Mutating a nanobody against a Sphingomonadales STAS domain protein

The target is a STAS domain-containing protein from Sphingomonadales.

Target sequence: MFYRPIPQTQLLTKRIVVIATLDVPASYQVGSLMRQCATVMRNQCREANLQVTEVDMKMDLTGTLAVGSLLTKNRRRIGMAVTVRVPTMAIALEVRDRCEARVKRAIATAGITGMAAPYIADGDNGMPALPTFKS

Starting nanobody, numbered sequentially along its chain: QVQLVESGGGLVQPGGSLRLSCVDSRSIISRSVLNWYRQAPGKERELVAALFTPRTIDYADSVKGRFTISRDNAKNTVYLQMRDLKPEDTAVYYCNLLDVATFSDSPWGQGTQVTVSS

Co-folded model of the target and the binder:
Amino acid sequence: MFYRPIPQTQLLTKRIVVIATLDVPASYQVGSLMRQCATVMRNQCREANLQVTEVDMKMDLTGTLAVGSLLTKNRRRIGMAVTVRVPTMAIALEVRDRCEARVKRAIATAGITGMAAPYIADGDNGMPALPTFKS
Amino acid sequence: QVQLVESGGGLVQPGGSLRLSCVDSRSIISRSVLNWYRQAPGKERELVAALFTPRTIDYADSVKGRFTISRDNAKNTVYLQMRDLKPEDTAVYYCNLLDVATFSDSPWGQGTQVTVSS
Repeated sequence: MFYRPIPQTQLLTKRIVVIATLDVPASYQVGSLMRQCATVMRNQCREANLQVTEVDMKMDLTGTLAVGSLLTKNRRRIGMAVTVRVPTMAIALEVRDRCEARVKRAIATAGITGMAAPYIADGDNGMPALPTFKS
Repeated sequence: QVQLVESGGGLVQPGGSLRLSCVDSRSIISRSVLNWYRQAPGKERELVAALFTPRTIDYADSVKGRFTISRDNAKNTVYLQMRDLKPEDTAVYYCNLLDVATFSDSPWGQGTQVTVSS
């Protein structure tokens, strides 16, 4: 190995996000599963030796449908995010994919049919990228 | 200030096709979960299609194989291509964006009416 360690001040701040859709009865308490999913994502980031600066989560991301649908079986949508300091985008993408896999496993272990999709955003809430600088 | 604007609805015969459009002036389509919902008279609003990533798309069972959700980032537009339309597809159709960076849903627009009748 012939590279120099990256100084702490050159780390990227990235928000790893997994959005999941769960097919559950309206009475199902998705909050417990959501917290479990956020926990496995944070643990995955820590196993990769990344500093975690924030864990965030939100249930019922589709708003008013969740209120009306809590009494009937429906698709419930939850979001989990872990913000990390990371040396490169390539490492962030690899850890994101591992986070997605851990979330899918947690959903399956709970006996729930669902889908999950992974995202990465900047740690500054997804502000538009600065113009490309060429010369 | 400007919200989502749905268009492209209309009256069609059974078996016909329509393409719905949804324009978002905030240019956040590329970082959002893109959704189409519909609401028929006397029924609850239901999810029709959700585009998470190009490889992860969720369709209601009743529209699989007939409806296709897509996007054009350059035009800030989400599409719903509807084929083989049935009377059961009659509803007001709404689009919605979930910004994954902030976990914020867009407000509901006016919607666009689709009526399938001979």

All structures and binding effects described here are inferred by computation, and none is measured.

Trial 1. With the starting nanobody as the reference, what does F52Q/L98F do?

Prediction: Predicted binding is greatly reduced. In the binder's CDR2, Phe52 lies against target Ile19, Arg77 and Ala117. Gln52 keeps the backbone hydrogen bond to target Tyr119 but trades that packing for a hydrogen bond to Thr21. In CDR3, Phe98 meets target Leu61 as Leu98 does, yet the pose shifts and binder Phe103 leaves target Ile19 and Leu61. Either mutation could be responsible.

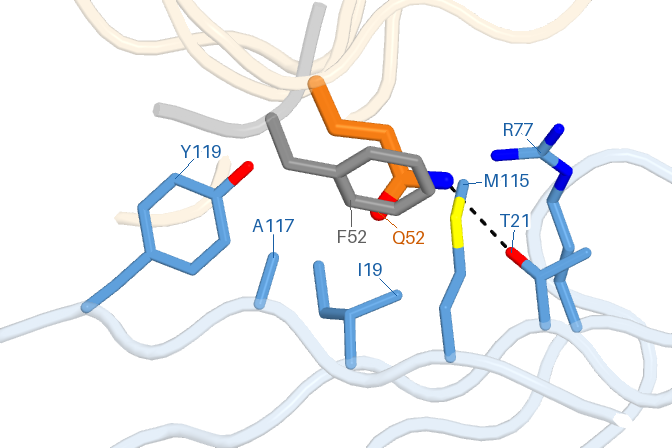
F52Q, with the old side chain gray, the new one orange, and target residues including Ile19, Thr21, Arg77 and Tyr119 blue. Each close-up shows one of several predicted models, with close polar atoms joined by dashes; the text counts only contacts that most of the models share.

Trial 2. How does the CDR3 charge reversal D99R fare?

Prediction: It outperforms the start in silico and becomes the reference. Neither Asp99 nor Arg99 holds a lasting contact with the target. Elsewhere, binder Lys64 approaches the like-charged target Arg75 and binder Phe103 loses target Ile19, so the contacts do not explain the gain.

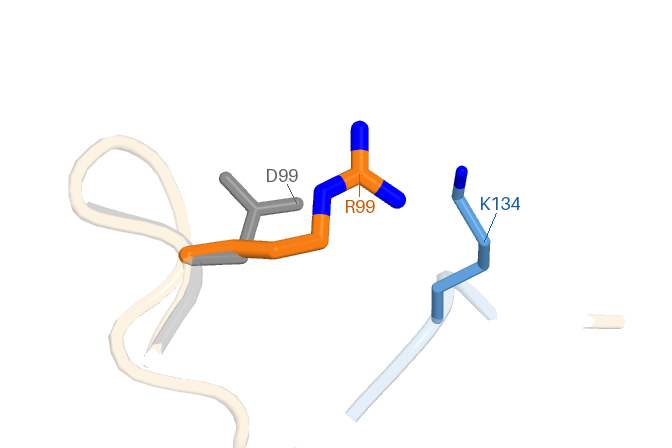
D99R, shown with target Lys134.

Trial 3. What follows from L98F/S104A in CDR3?

Prediction: The pair is far inferior by the score. Phe98 reaches target Ile19 as well as Leu61, but the nanobody shifts and its Phe103 loses Leu61. Position 104 has no stable partner as serine or alanine. The same loss of Leu61 in trial 1 suggests that a ring at 98 crowds Phe103, though L98F is not isolated in either trial.

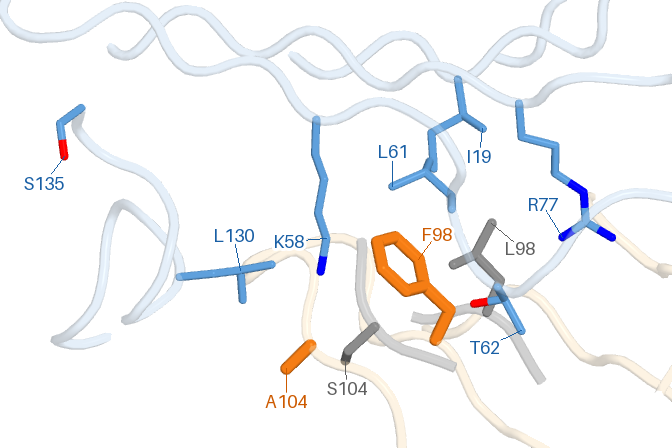
L98F/S104A, with target residues including Ile19, Lys58, Leu61 and Thr62.

Trial 4. What is the effect of V100L/A101S, also in CDR3?

Prediction: It is predicted to be severely damaging. Leu100 retains the valine's contacts with target Ile19 and Tyr119 and gains a backbone hydrogen bond to Arg15, while Ser101 lacks the one that Ala101 makes to that arginine. Binder Phe52 also loses its backbone bond to target Tyr119, so the disturbance appears to spread to CDR2.

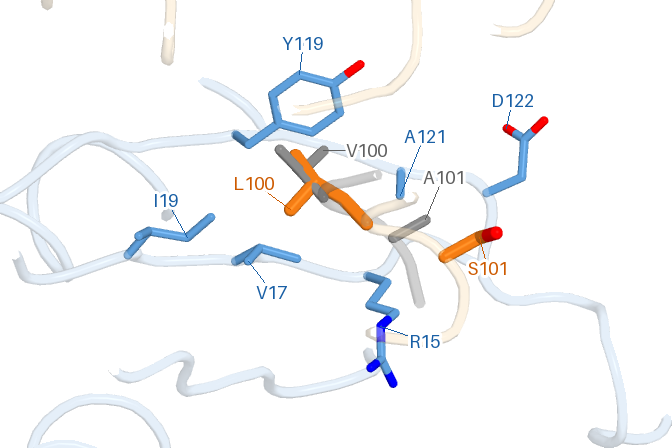
V100L/A101S, with target residues including Arg15, Ile19 and Tyr119.

Trial 5. How does T56V/S104R compare with the reference?

Prediction: Predicted binding is improved, and both mutations join D99R in the reference. In CDR2, Val56 rests on target Met115 and Ala117 just as Thr56 does, and replacing a hydroxyl with a methyl plausibly suits these nonpolar partners. Arg104, like the serine, has no persistent contact. The gain cannot be assigned to either mutation alone.

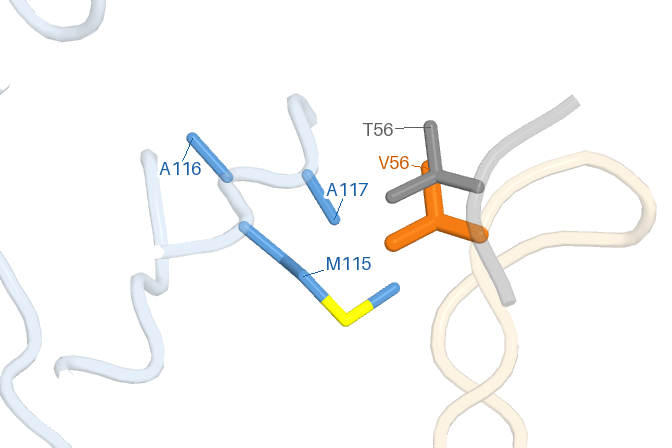
T56V, with target Met115, Ala116 and Ala117.

Trial 6. What does A101S do by itself?

Prediction: It is predicted to be tolerated, with no clear gain, so the reference keeps Ala101. Both residues make a backbone hydrogen bond to target Arg15, and the added hydroxyl seems to matter little. This points to V100L, alone or in combination, as the problem in trial 4, although the reference has changed since then.

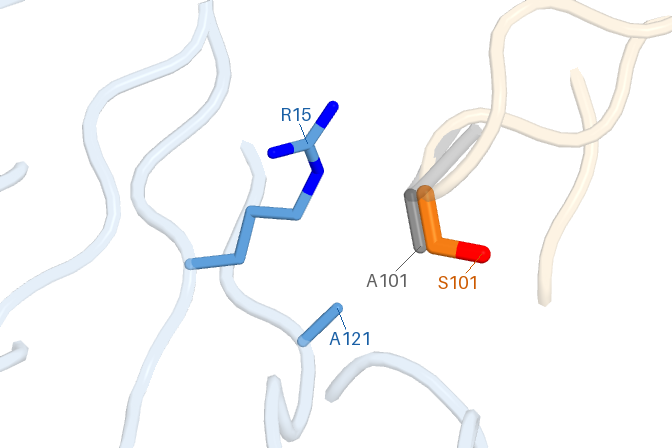
A101S, with target Arg15 and Ala121.

Trial 7. What happens with the smaller side chains of F52L/V100A?

Prediction: The variant underperforms in silico. Leu52 keeps target Ala117 and the backbone bond to Tyr119 but no longer reaches Ile19 or Arg77. Ala100 still touches target Tyr119 but also lets go of Ile19, and the pose moves. Both mutations withdraw nonpolar surface from the same target isoleucine, a likely reason for the decline.

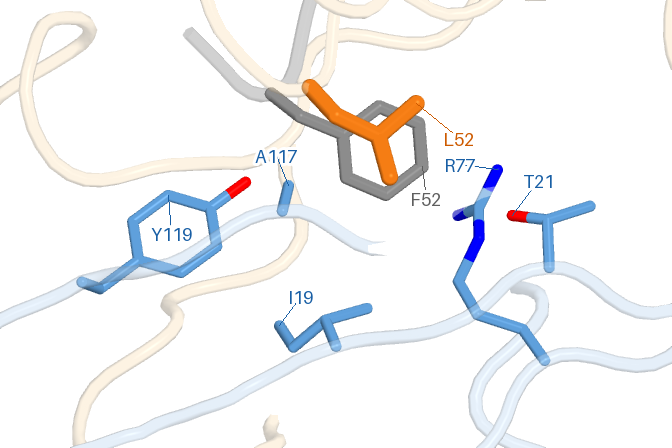
F52L, with target residues including Ile19, Arg77, Ala117 and Tyr119.

Trial 8. How does V33G/T102Y, spanning CDR1 and CDR3, affect the design?

Prediction: It is far inferior by the score, and the complex cannot be modelled reliably. In the reference, Val33 only grazes target Ile19, Arg77 and Tyr119, and Thr102 has no regular partner. Glycine might loosen CDR1, or tyrosine might be hard to accommodate, but without a trustworthy structure both ideas are conjecture.

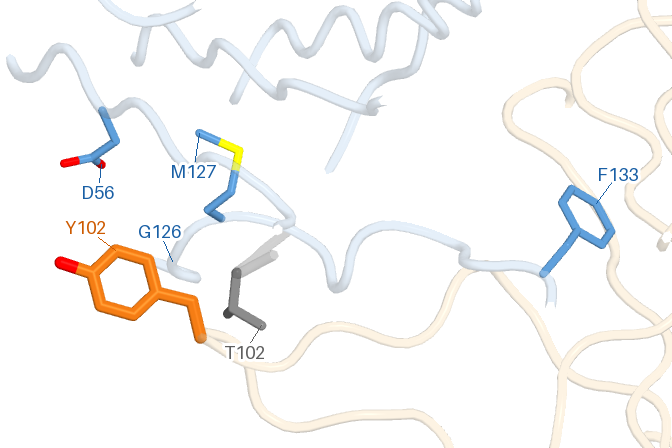
T102Y, with target Asp56, Gly126, Met127 and Phe133.

Trial 9. What comes of F103M/D105G in CDR3?

Prediction: Predicted binding is reduced. Phe103 sits in a pocket that includes target Val17, Ile19, Met57, Lys58, Leu61 and Gly79 through Ala81. Met103 occupies much of it and adds Asp56, but misses Ile19 and Leu61. Gly105 gives up the aspartate's hydrogen bond and packing with target Thr62, and binder Tyr37 loses target Gly63. Losses at either site could account for the result.

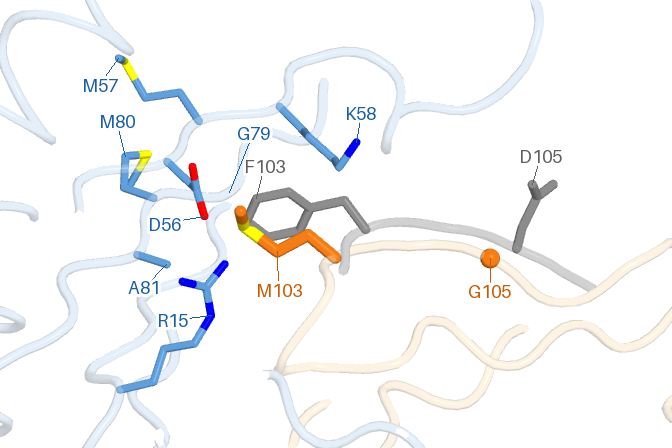
F103M/D105G, with target residues including Asp56, Met57, Lys58 and Met80.

Trial 10. Where does I57V/F103S stand against the reference?

Prediction: It underperforms badly in silico, and no dependable placement on the target emerges. Ile57 in CDR2 merely brushes target Met115, whereas Phe103 fills a largely nonpolar pocket. A small polar serine would leave that pocket mostly empty, which makes F103S the likelier cause.

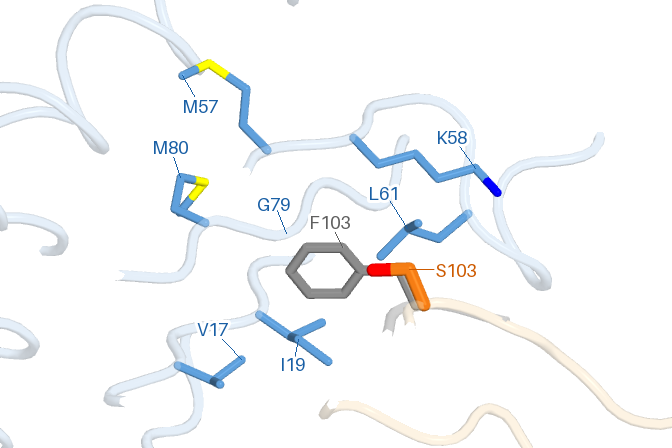
F103S laid onto the earlier design's pose, with target residues including Val17, Ile19, Met57 and Leu61.

Trial 11. What is the outcome of R99H/F103Y?

Prediction: These mutations are predicted to be highly damaging. Of the target pocket, Tyr103 retains only Lys58, Leu61 and Gly79, perhaps because its hydroxyl is costly to bury. His99 finds target Leu130, which Arg99 does not, but the nanobody shifts, separating binder Tyr37 from target Thr62 and binder Phe52 from target Arg77. Removing the arginine favored in trial 2 may also contribute.

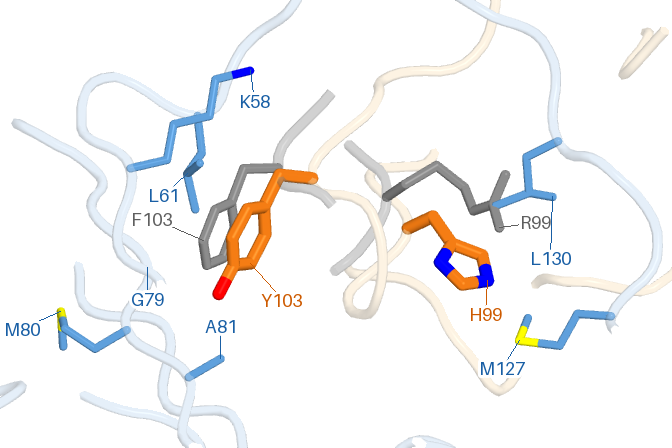
R99H/F103Y, with target residues including Lys58, Leu61, Gly79 and Leu130.

Trial 12. What does V56Y/Y59E do in CDR2?

Prediction: Predicted binding is essentially unchanged, and the reference stays. Tyr56 keeps target Met115 and Ala117, adds Ala116, and hydrogen bonds to target Glu100 and Lys104. Glu59 lacks the backbone hydrogen bond between Tyr59 and target Arg75, and binder Asp58 slips off target Met115. Gains and losses may cancel, or each may be small.

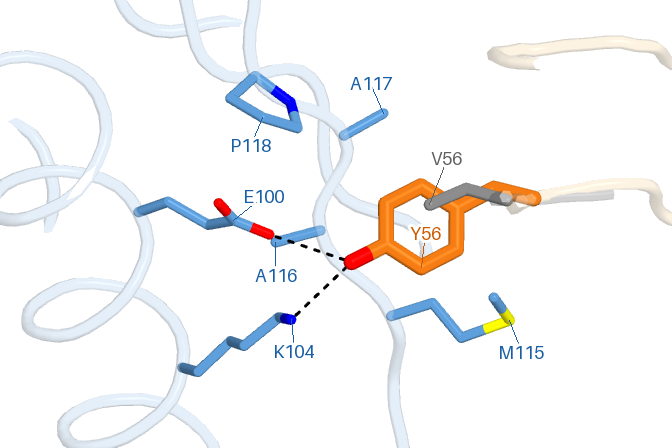
V56Y, with target residues including Glu100, Lys104, Met115 and Ala117.

Trial 13. How does the design respond to D58W/R104D?

Prediction: Predicted binding is sharply reduced. In CDR2, Trp58 still lies against target Arg75 and Met115 but cannot form the aspartate's salt bridge. Binder Tyr59 also loses its backbone bond to Arg75, and binder Asp61 its salt bridge. Dismantling this polar network is a plausible cause, although Asp104, which only skims target Lys58, reverses a charge that may matter too.

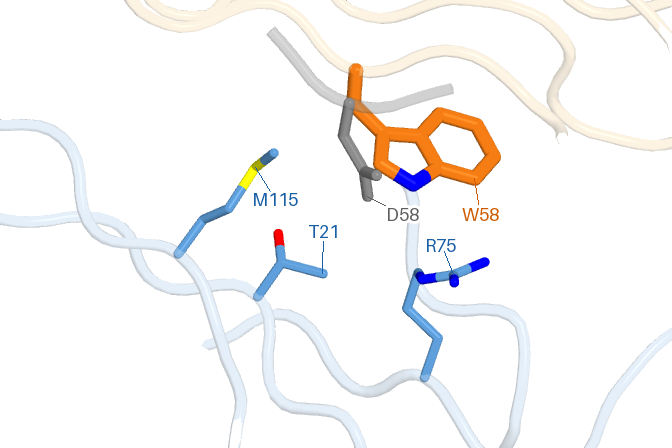
D58W, with target Thr21, Arg75 and Met115.

Trial 14. What does I57V do alone?

Prediction: It is about level with the reference by the score and is not carried forward. Val57, like the isoleucine, makes only glancing contact with target Met115, and the pose shifts without evident cost. This strengthens the inference that F103S drives the loss in trial 10.

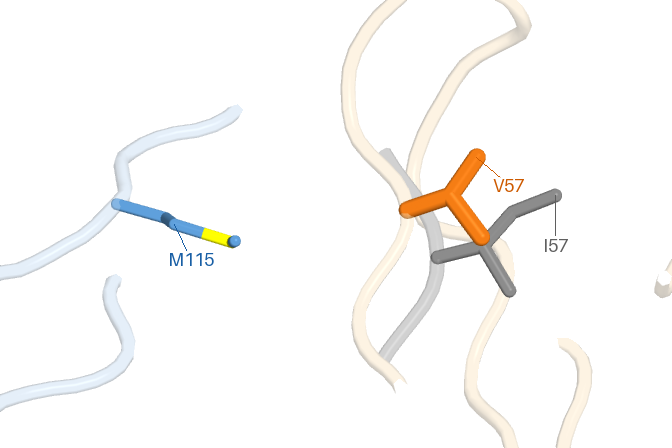
I57V, with target Met115.

Trial 15. What results from Y59S/D105F?

Prediction: The pair is predicted to be advantageous, and this variant becomes the reference. Phe105 gives up the aspartate's hydrogen bond to target Thr62 but spreads across the loop formed by Leu61, Thr62 and Gly63. Binder framework residue Tyr37 moves its hydrogen bond from the backbone of target Gly63 to that of Thr62 and gains contact with Thr64. Ser59 loses the backbone bond to target Arg75. Broader coverage of the loop is the likelier benefit, though neither mutation is tested alone.

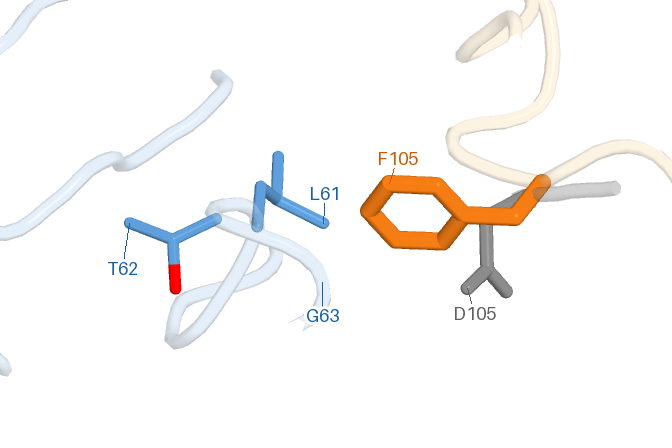
D105F, with target Leu61, Thr62 and Gly63.

Trial 16. How do the larger side chains of S27Y/F52W fare?

Prediction: The variant is markedly inferior by the score. In CDR1, Tyr27 reaches target Met127, where serine has no partner. Trp52 keeps the phenylalanine's contacts and adds target Ala20. However, the pose changes and binder Asp61 loses its salt bridge to target Arg75. The extra bulk may unseat the nanobody, so added contacts need not mean a better fit.

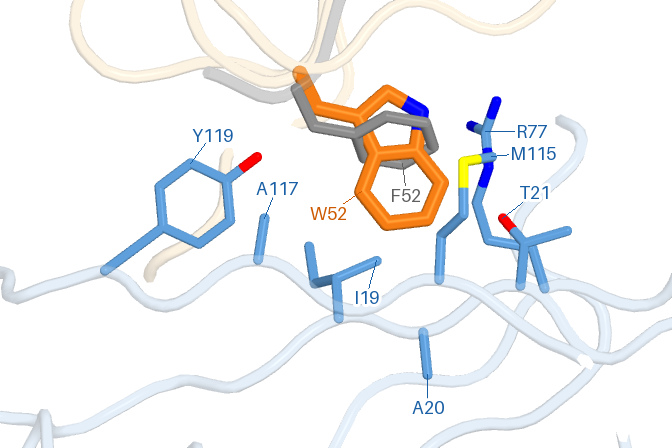
F52W, with target residues including Ile19, Ala20, Thr21 and Arg77.

Trial 17. What is the effect of R26Q in CDR1?

Prediction: The mutation is predicted to be neutral and is not kept. Neither Arg26 nor Gln26 engages the target consistently, which fits a position outside the interface.

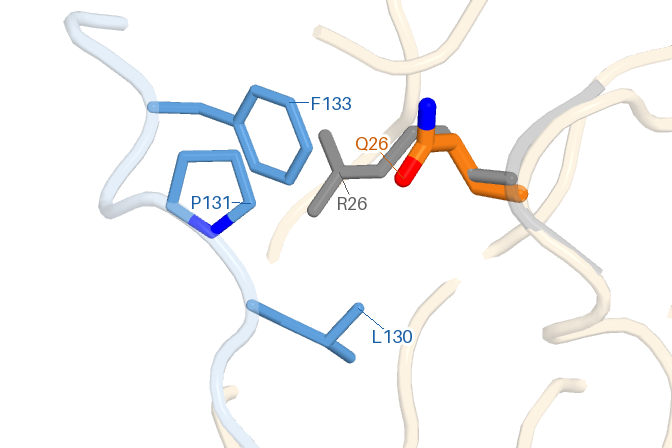
R26Q, with target Leu130, Pro131 and Phe133.

The best design overall comes from trial 15 and carries T56V/Y59S/D99R/S104R/D105F. It is far superior to the start by the score, and its interface is modelled with confidence.

Final sequence: QVQLVESGGGLVQPGGSLRLSCVDSRSIISRSVLNWYRQAPGKERELVAALFTPRVIDSADSVKGRFTISRDNAKNTVYLQMRDLKPEDTAVYYCNLLRVATFRFSPWGQGTQVTVSS

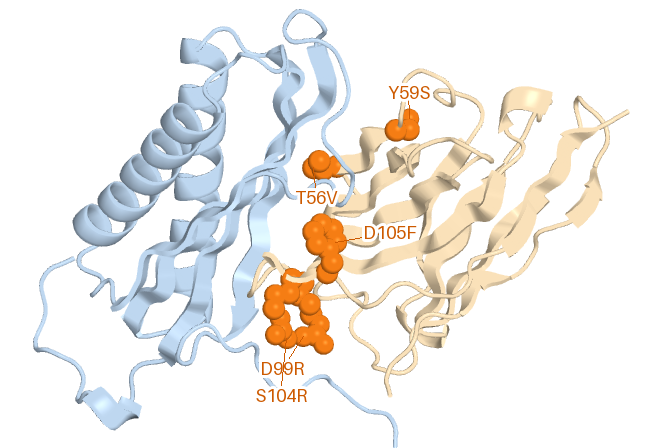
The final complex, with the target pale blue, the binder pale orange and side chains that differ from the start as orange spheres.

Against this target, the predictions favor a binder that covers the strand surface with closely fitted nonpolar side chains. Binder Phe103 fills the pocket around target Val17, Met57, Leu61 and Met80, while binder Phe52 covers target Ile19, Arg77 and Ala117. Every variant that replaces either ring fares worse, even with another aromatic, although each also carries a second mutation. With the same caveat, the binder does best with medium-sized aliphatic Leu98 and Val100.

Around this core, the favored design places Phe105 and Tyr37 on the target loop from Leu61 to Thr64, and Val56 on target Met115 and Ala117, where a tyrosine also appears to fit. Its acidic Asp58 and Asp61 pair with target Arg75, and its Asn35 hydrogen bonds to target Arg77. Binder Arg99 and Arg104 accompany gains that direct contacts do not explain, while positions 26, 57 and 101 accept the modest changes tried.

The predictions argue against resizing binder residues 52, 100 or 103, adding polarity at 52 or 103, placing a ring at 98, or stripping target Arg75 of its acidic partners.